# Shaping an antibody against a MerR-type domain protein

Let's begin with the surface our antibody covers: a loop near the target's N-terminus, the helix that follows it, and one face of a helix further along the chain. The target is a bacterial HTH merR-type domain-containing protein.

Here is its sequence: MAISGNPRMMAHDIARGLTNVTPASLKKYTPQDLKVLVNNLQIVLREIRGKQTPQGDLMALKQRNQHLQHINQAITIITNYAKKRKIQL

And here is our starting antibody Fv: VH: QVQLVESGPEMRKPGESLKISCKTSGYSFRYFDLAWVRQLPGKGLQWMGIINIFEREIRYHPSVQGHVTMSTDSSLTTAYLQWSSLKASDTGIYYCARSNYESNYFTVLDSWGQGTLVTVSS VL: DIQLTQSPDSLAVSLGERATINCKSSQSLIDSFLNLSALAWYQHKSGQPPKLLFFWASTRASGVSDRFSGSGSGTDFTLTIDNLQAEDVALYYCQHSNSNSGNFGQGTKLEIK

This is the structural model for those sequences.
């Protein structure tokens, strides 16, 4: 059985850097699980892109950029993993 | 190993209060929802409600809304079900269950507590 | 709300034979993102907690005998138990649930004839 739980929460934890996505961790996931996780990562990505950062709040801007970086890295890892296994996302 | 361990059997009279517990272990408590399901005498399984831990929301079945209160203590990885005033019709077996996501729109109860027998009689 | 109706309410089947339990949903249970039917089956034996048998209508949960099978799509679903054994005596339930609600069918009692 793949690692399971609330996929929106997993996407938020990935954005915060609290959970890492690696090719090894993805071995437990079914193709359906990969689709659900990528979809939730894309939703969280859109939420972060749509959020306004207060002008001059350098800590908020740094955090936003880190979250975007973590999500984009995770999507890339999952996409490459799925491509090598010929899984349509 | 995923475990849900419920508190022991309870005997009460109508009008008394009661709080039963469901101690979880072997998984990340905040990643899953927790449901309460009951079986009244001569009846089937009845979904009572769910605690959505990530969203911090609680949904009750209309038949128990206002009659029971669900809560959690995340530091103890424990869920609770409580009544401020029991009725004889509350007699039954109460299960907690871990609710797992198969998609954003479908969940399953993949691990269950052993059940708590609640007996309410004069 | 989604209502689930099982049939029959009870049945008795001889050891070694096939038991068939049906579940009908008031609405289609197709998950639009995955194009799979969002239905689960549970077994509830006396003195034990319920046990998940299937999800996505036909996907077998861990530890479930291959004598059991789930089938169906949309609104009509079937649980089949082949080569019935004494330990299969139980109540069987279909369910659809999400993070906001959950509904069980009324249950089907399976006995040995």
């Amino acid at each position: 059985m793949a690692i399971s739980g609330n996929p929106r929460m997993m996407a938020h934890d990935i954005a915060r850097g609290l959970t890492n996505v690696t090719p090894a961790s993805l071995k437990k996931y079914t193709p359906q699980d990969l689709k659900v996780l990528v979809n939730n990562l894309q939703i969280v990505l859109r939420e972060i892109r749509g959020k306004q950062t207060p002008q001059g709040d350098l800590m908020a801007l740094k955090q936003r950029n880190q979250h975007l970086q973590h999500i984009n890295q995770a999507i890339t890892i999952i996409t490459n993993y799925a491509k090598k296994r010929k899984i349509q996302l | 190993q995923v475990q849900l361990v419920e508190s022991g059997p309870e005997m009460r009279k109508p009008g008394e209060s009661l709080k039963i517990s469901c101690k979880t272990s072997g998984y990340s408590f905040r990643y899953f929802d927790l449901a309460w399901v009951r079986q009244l005498p001569g009846k089937g399984l009845q979904w009572m409600g769910i605690i959505n831990i990530f969203e911090r929301e609680i949904r009750y079945h209309p038949s128990v809304q206002g009659h029971v209160t669900m809560s959690t203590d995340s530091s103890l990885t424990t869920a609770y079900l409580q009544w401020s005033s029991l009725k004889a019709s509350d007699t039954g077996i109460y299960y907690c269950a871990r609710s797992n996501y198969e998609s954003n729109y479908f969940t399953v109860l993949d691990s269950w507590g052993q059940g708590t027998l609640v007996t309410v009689s004069s | 709300d989604i209502q689930l109706t099982q049939s029959p309410d009870s049945l008795a089947v001889s050891l070694g034979e096939r038991a068939t339990i049906n579940c009908k949903s008031s609405q289609s249970l197709i998950d639009s993102f995955l194009n799979l039917s969002a239905l689960a089956w549970y077994q509830h034996k006396s003195g034990q907690p319920p046990k998940l048998l299937f999800f996505w209508a036909s996907t077998r949960a861990s530890g479930v005998s291959d004598r059991f099978s789930g089938s169906g799509s949309g609104t009509d679903f079937t649980l089949t138990i082949d080569n019935l054994q004494a330990e299969d005596v139980a109540l069987y339930y279909c369910q659809h649930s999400n993070s906001n609600s959950g509904n069980f069918g009324q249950g089907t009692k399976l006995e040995i004839k």

The structures and binding effects we discuss, however plausible, are computed predictions and have not been measured. Antibody residues carry VH or VL, target residues carry no prefix, and numbering runs sequentially along each chain. Each variant is built from, and compared with, the best design so far, which I call the reference.

## The heavy-chain loops around the N-terminal segment

We start in CDR-H3 with VH Y101Q and VH S103V, a pair that appears highly detrimental to predicted binding. In the reference, VH Y101 lies against G5, N6 and P7 and hydrogen bonds to N6, while VH S103 only grazes V36. The variant has no reliable pose. I suspect the lost ring, but we cannot separate the changes.

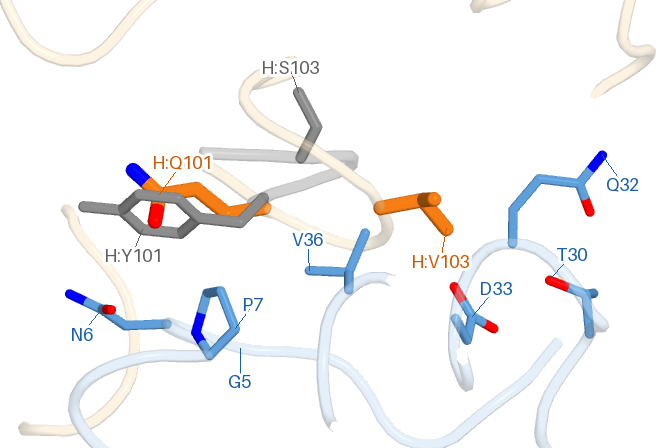
VH Y101Q and VH S103V overlaid on the reference pose near G5, N6, P7 and V36, with old side chains gray, new ones orange and target residues blue. Throughout, dashed lines are the polar contacts of just the one model drawn; some don't hold up in repeat predictions, and the text doesn't count them.

With VH F32N applied in CDR-H1, binding is predicted to be reduced. The phenylalanine rests on S4 and G5, whereas the asparagine merely brushes I3 and G5 in a different pose. A small amide probably covers this loop less well than a broad ring.

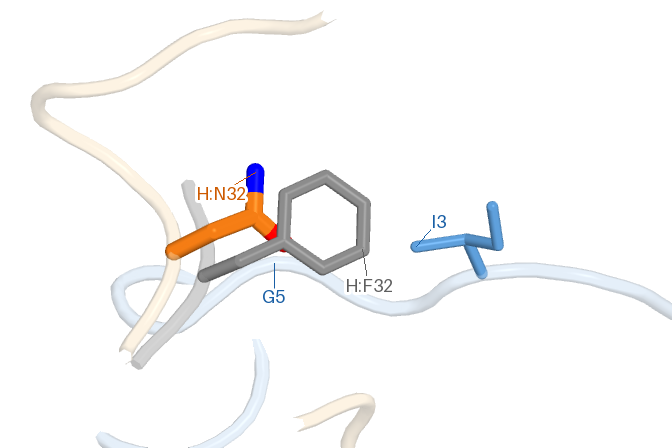
VH F32N near I3 and G5, with the reference overlaid on the new pose.

With VH Y101L installed, we expect a far inferior binder. The tyrosine's contacts with G5, N6 and P7 give way to a complex that cannot be placed confidently. Hydrophobicity alone, it seems, is insufficient here.

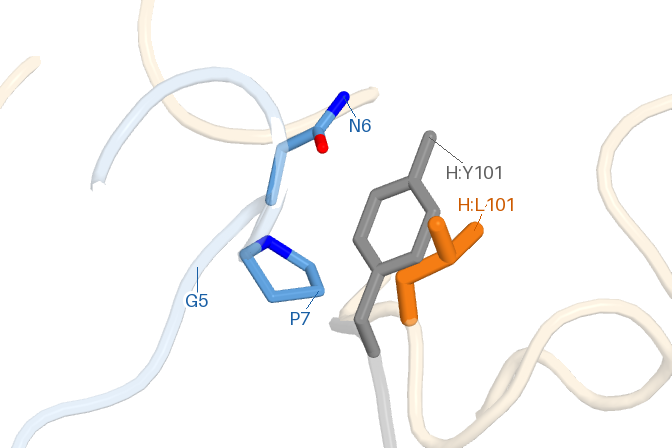
VH Y101L overlaid on the reference pose beside G5, N6 and P7.

For VH Y31F with VH F32Y, predicted affinity declines steeply. VH Y31 packs against M9, M10 and D13 and hydrogen bonds to D13. We remove its hydroxyl and add one to the ring over S4 and G5. No dependable pose emerges, and either change could be responsible.

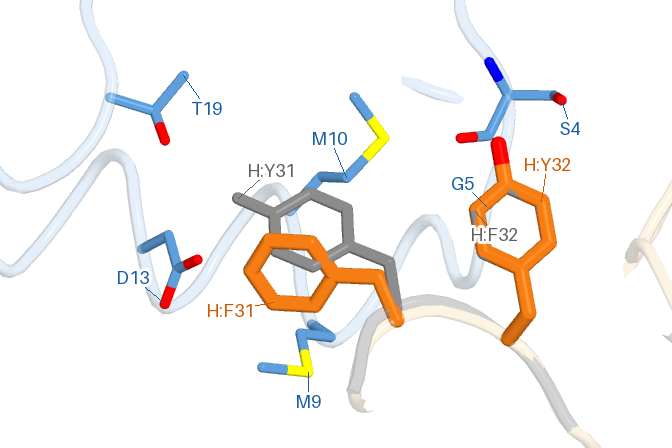
VH Y31F and VH F32Y overlaid on the reference pose near S4, G5, M9 and D13.

The modelled outcome of VH Y31R is an improvement in engagement. Arginine keeps the backbone hydrogen bond to N6 and the packing on M9, gives up M10, and forms a salt bridge with D13. That pairing plausibly outweighs the losses elsewhere: the VH R30 bridge to D13, the VH N100 bond to G5, and VL F33 packing on V36. This becomes our reference.

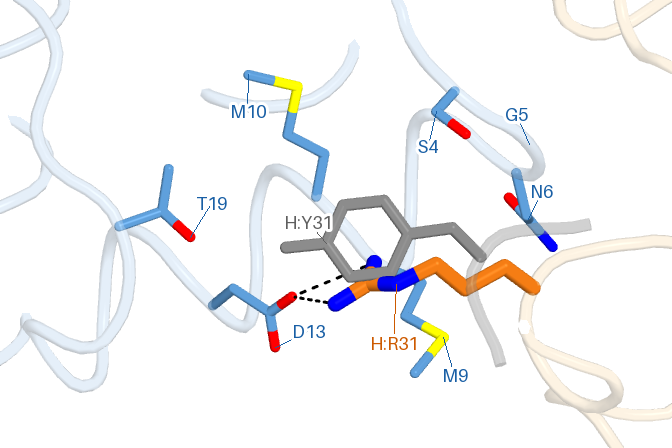
VH Y31R beside N6, M9, M10 and D13.

## CDR-H2 and its neighbouring loops

VH F54Y with VH E102P appears beneficial to predicted binding. The ring at VH 54 stays on M9 and H12 but leaves R8. Proline packs against M1, which the glutamate hardly reaches. VH V108 and VL F55 also meet M1, and VH N100 regains its bond to the G5 backbone. A nonpolar cradle for methionine may explain the gain, though neither change is isolated. We carry both forward.

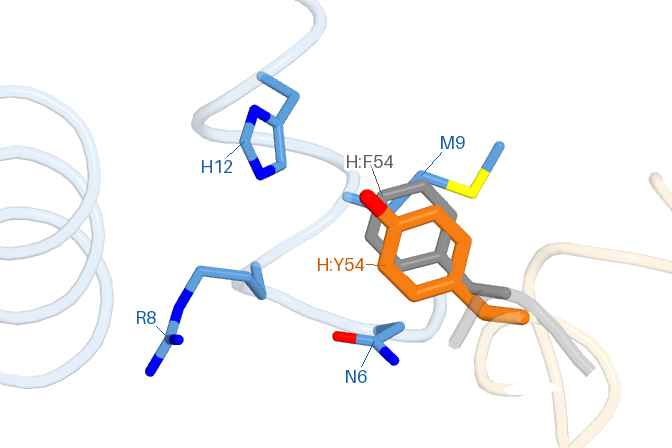
VH F54Y beside R8, M9 and H12.

With VH Y101Q applied alone, binding is predicted to be greatly reduced. In this reference the tyrosine covers G5, N6 and P7 without its hydrogen bond, and glutamine yields no trustworthy pose. That points to the fit of the ring itself.

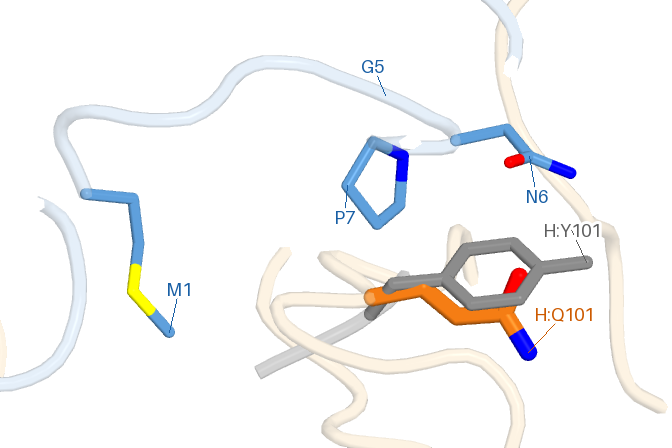
VH Y101Q near M1, G5, N6 and P7.

Install VH D33S in CDR-H1, and we expect a much poorer binder. The aspartate has no steady contact with the target, yet the variant cannot be placed reliably. Contacts don't explain this; perhaps the residue supports the antibody's loops.

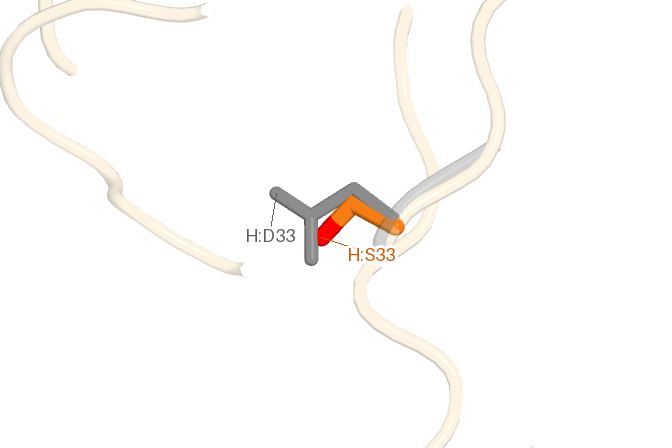
VH D33S overlaid on the reference pose, with no target residue close enough to draw.

For VH R30P with VH Y101H, computed affinity falls far below the reference. VH R30 only skims M9, while VH Y101 covers G5 through P7, and no convincing pose remains. Histidine may be too small and polar, or proline may distort CDR-H1.

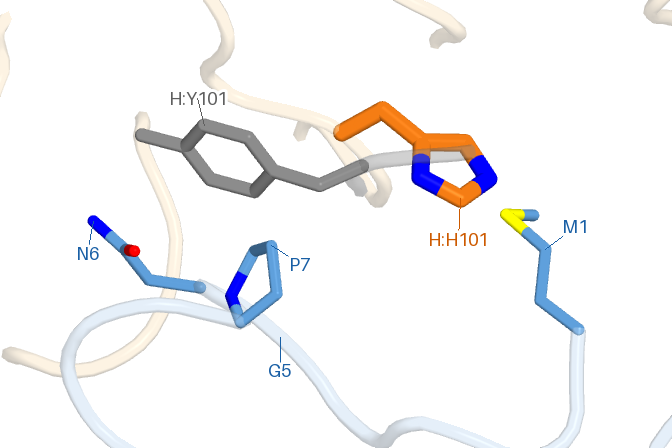
VH Y101H overlaid on the reference pose near G5, N6 and P7.

The predicted outcome of VH R30M with VH R31T is a large loss of engagement. The pose is uncertain, but neither new side chain can form a salt bridge with D13. Leaving that acid without a partner is a plausible cause.

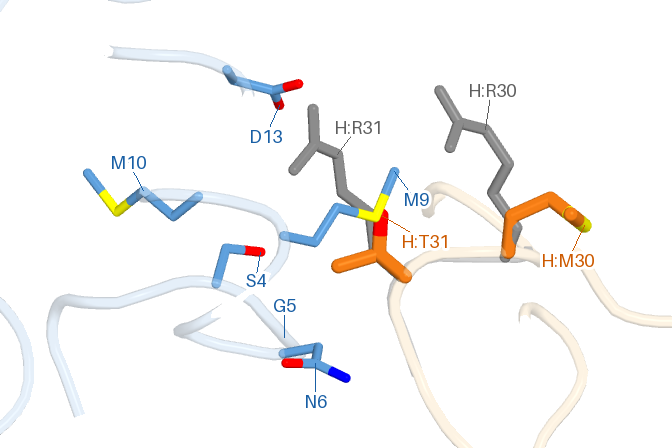
VH R30M and VH R31T overlaid on the reference pose near N6, M9 and D13.

## The light chain and the rim of the interface

VL S99K, in CDR-L3, appears inconsequential for predicted binding. Neither serine nor lysine holds a steady target contact, and VH V108 slips off M1 at no evident cost. We keep the reference.

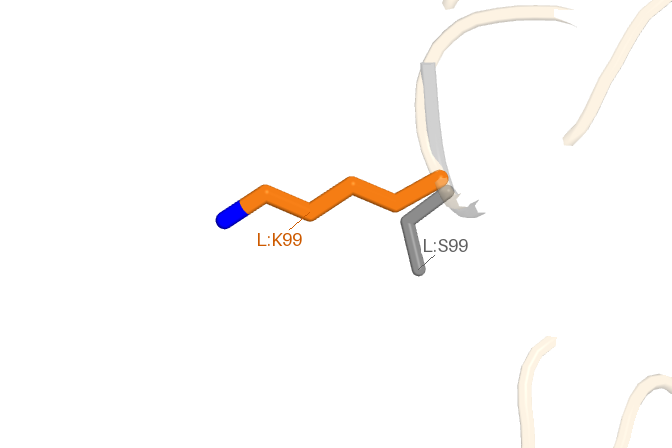
VL S99K, with no target residue close enough to draw.

With VL F33W and VL L36S applied in CDR-L1, modelled binding is sharply reduced. Tryptophan keeps the packing on K35 and N39, adding V36 and a backbone hydrogen bond with K35. Serine replaces leucine's packing on Q32 with a hydrogen bond. Elsewhere, VH N104 gains a bond to N39 and VH V108 loses M1. These contacts don't readily explain the drop, so be wary of equating extra contacts with a better design.

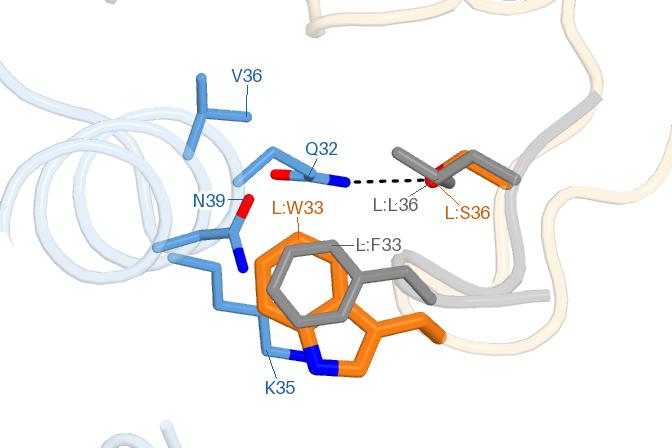
VL F33W and VL L36S beside Q32, K35, V36 and N39.

With VH R30E installed, we expect a roughly equivalent binder. Both side chains just brush M9, and VH V108 again loses M1. The charge reversal is probably tolerated because VH R31 now partners D13. The reference stays.

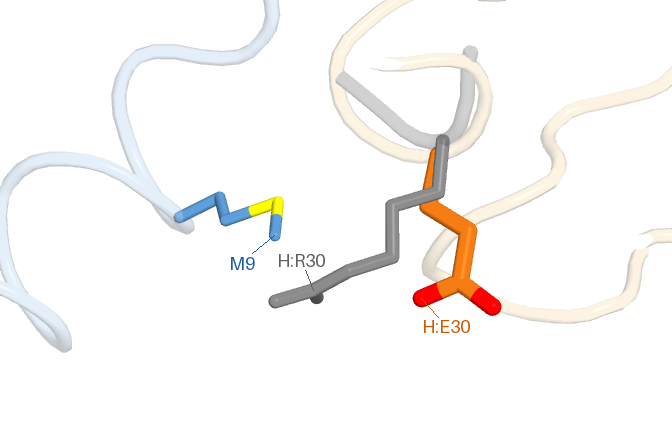
VH R30E beside M9.

For VH N52S in CDR-H2 with VL S99K, predicted affinity improves on the reference. VH 52 has no steady target contact before or after, and the lysine only grazes N6, but VH E55 gains a hydrogen bond to N6. Since the lysine alone makes little difference, the smaller serine may let the loop settle, perhaps with the lysine's help. Both changes go forward.

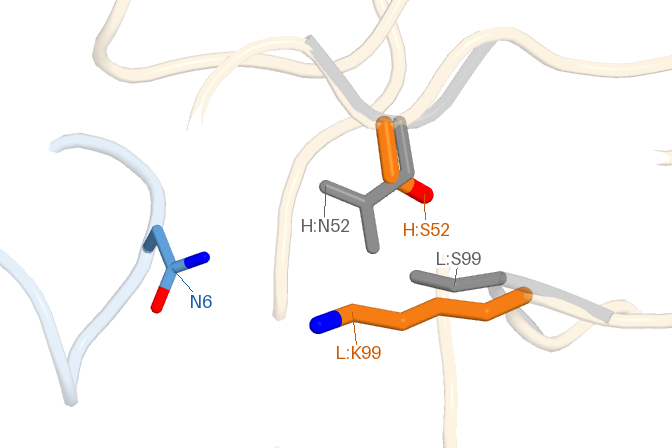
VH N52S and VL S99K near N6.

## The aromatic residues facing S4 through H12

The computed outcome of VH Y101R with VH S103V is a heavy loss of engagement. Here the reference tyrosine covers G5 through P7 and again bonds to N6, while VH S103 skims V36. The variant finds no reliable pose. Flexible arginine may be a poor substitute for the ring, though valine could contribute.

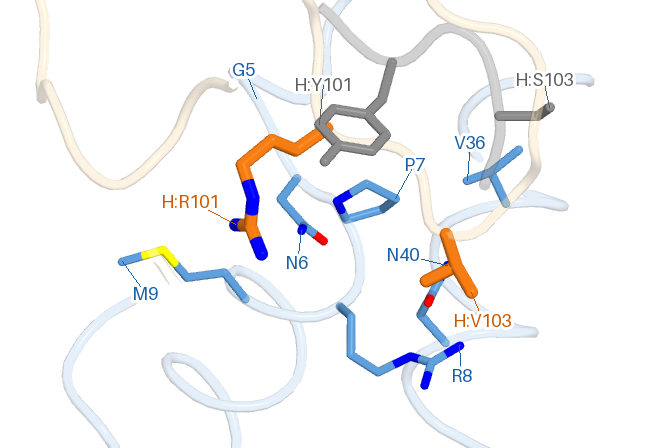
VH Y101R and VH S103V overlaid on the reference pose near G5, N6, P7 and V36.

VH F32L with VH Y54F appears very detrimental to predicted binding. We remove both the ring over S4 and G5 and the hydroxyl of VH Y54, a residue that now hydrogen bonds to H12. No dependable pose results, and either removal could matter.

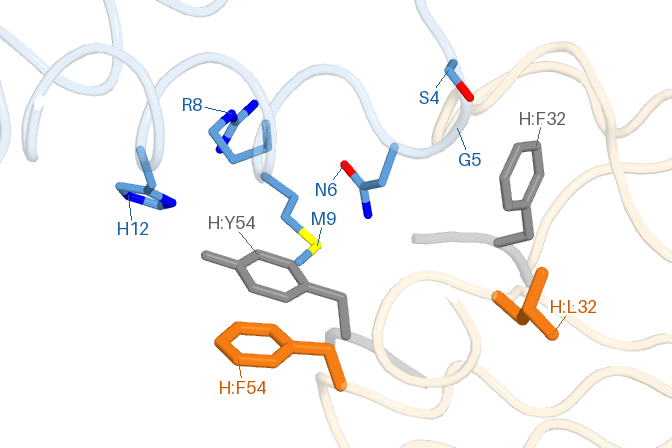
VH F32L and VH Y54F overlaid on the reference pose near S4, G5, M9 and H12.

With VH Y54F and VH Y101W applied, binding is expected to be much weaker. Both rings keep their packing partners, but their respective hydrogen bonds to H12 and N6 disappear, as does the VH E55 bond to N6. This suggests that polar contacts matter alongside aromatic packing.

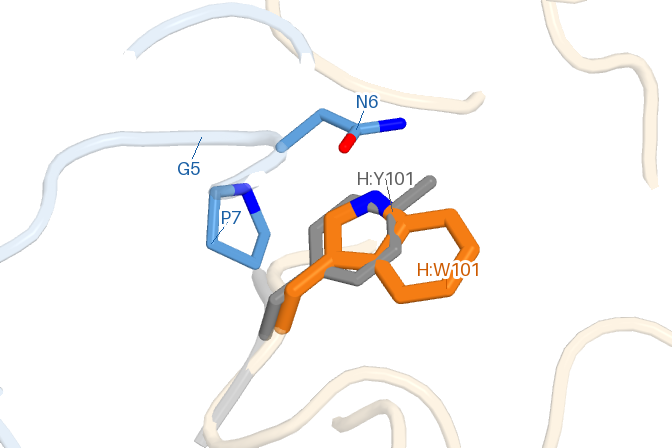
VH Y101W beside G5, N6 and P7.

With VH Y54K and VL K99I installed, we predict a far inferior binder. The tyrosine lies on M9 and H12, whereas VL K99 scarcely reaches N6. Losing the ring seems the likelier cause, but with paired changes and no credible pose, that remains an inference.

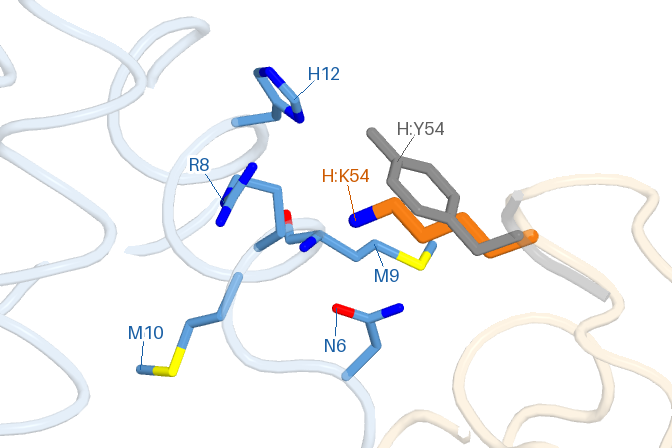
VH Y54K overlaid on the reference pose near R8, M9 and H12.

## The interface as a whole

Our best design carries VH Y31R, VH N52S, VH F54Y, VH E102P and VL S99K. It is predicted to bind far better than the start, with a confidently modelled interface.

Here is its sequence: VH: QVQLVESGPEMRKPGESLKISCKTSGYSFRRFDLAWVRQLPGKGLQWMGIISIYEREIRYHPSVQGHVTMSTDSSLTTAYLQWSSLKASDTGIYYCARSNYPSNYFTVLDSWGQGTLVTVSS VL: DIQLTQSPDSLAVSLGERATINCKSSQSLIDSFLNLSALAWYQHKSGQPPKLLFFWASTRASGVSDRFSGSGSGTDFTLTIDNLQAEDVALYYCQHSNKNSGNFGQGTKLEIK

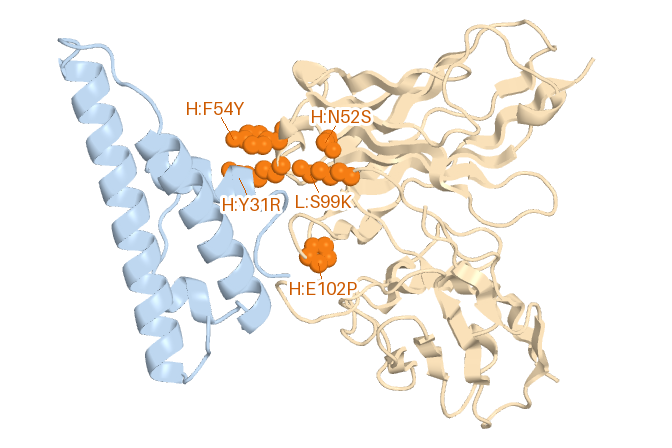
The whole final complex, target pale blue and binder pale orange, with side chains that differ from the start as orange spheres.

So what does this target want? Along its N-terminal segment, the predictions favor flat rings: phenylalanine at VH 32 over S4 and G5, and tyrosine at VH 101 over G5 through P7. On the adjoining helix, they favor arginine at VH 31 for D13 and tyrosine at VH 54 for M9 and H12.

Around that core, the favored design surrounds M1 with nonpolar VH P102, VH V108 and VL F55. Polar VH E55, VH N100 and VH N104 hydrogen bond to N6, G5 and N40 respectively, while hydrophobic VL F33, VL L34 and VL L36 cover the helical face from Q32 to N39.

The predictions leave some freedom at VH 30 and VL 99. They argue against replacing the central rings, leaving D13 unpaired, or combining a larger ring with a small polar residue in CDR-L1. They also favor keeping VH D33, even though it has no steady contact with the target.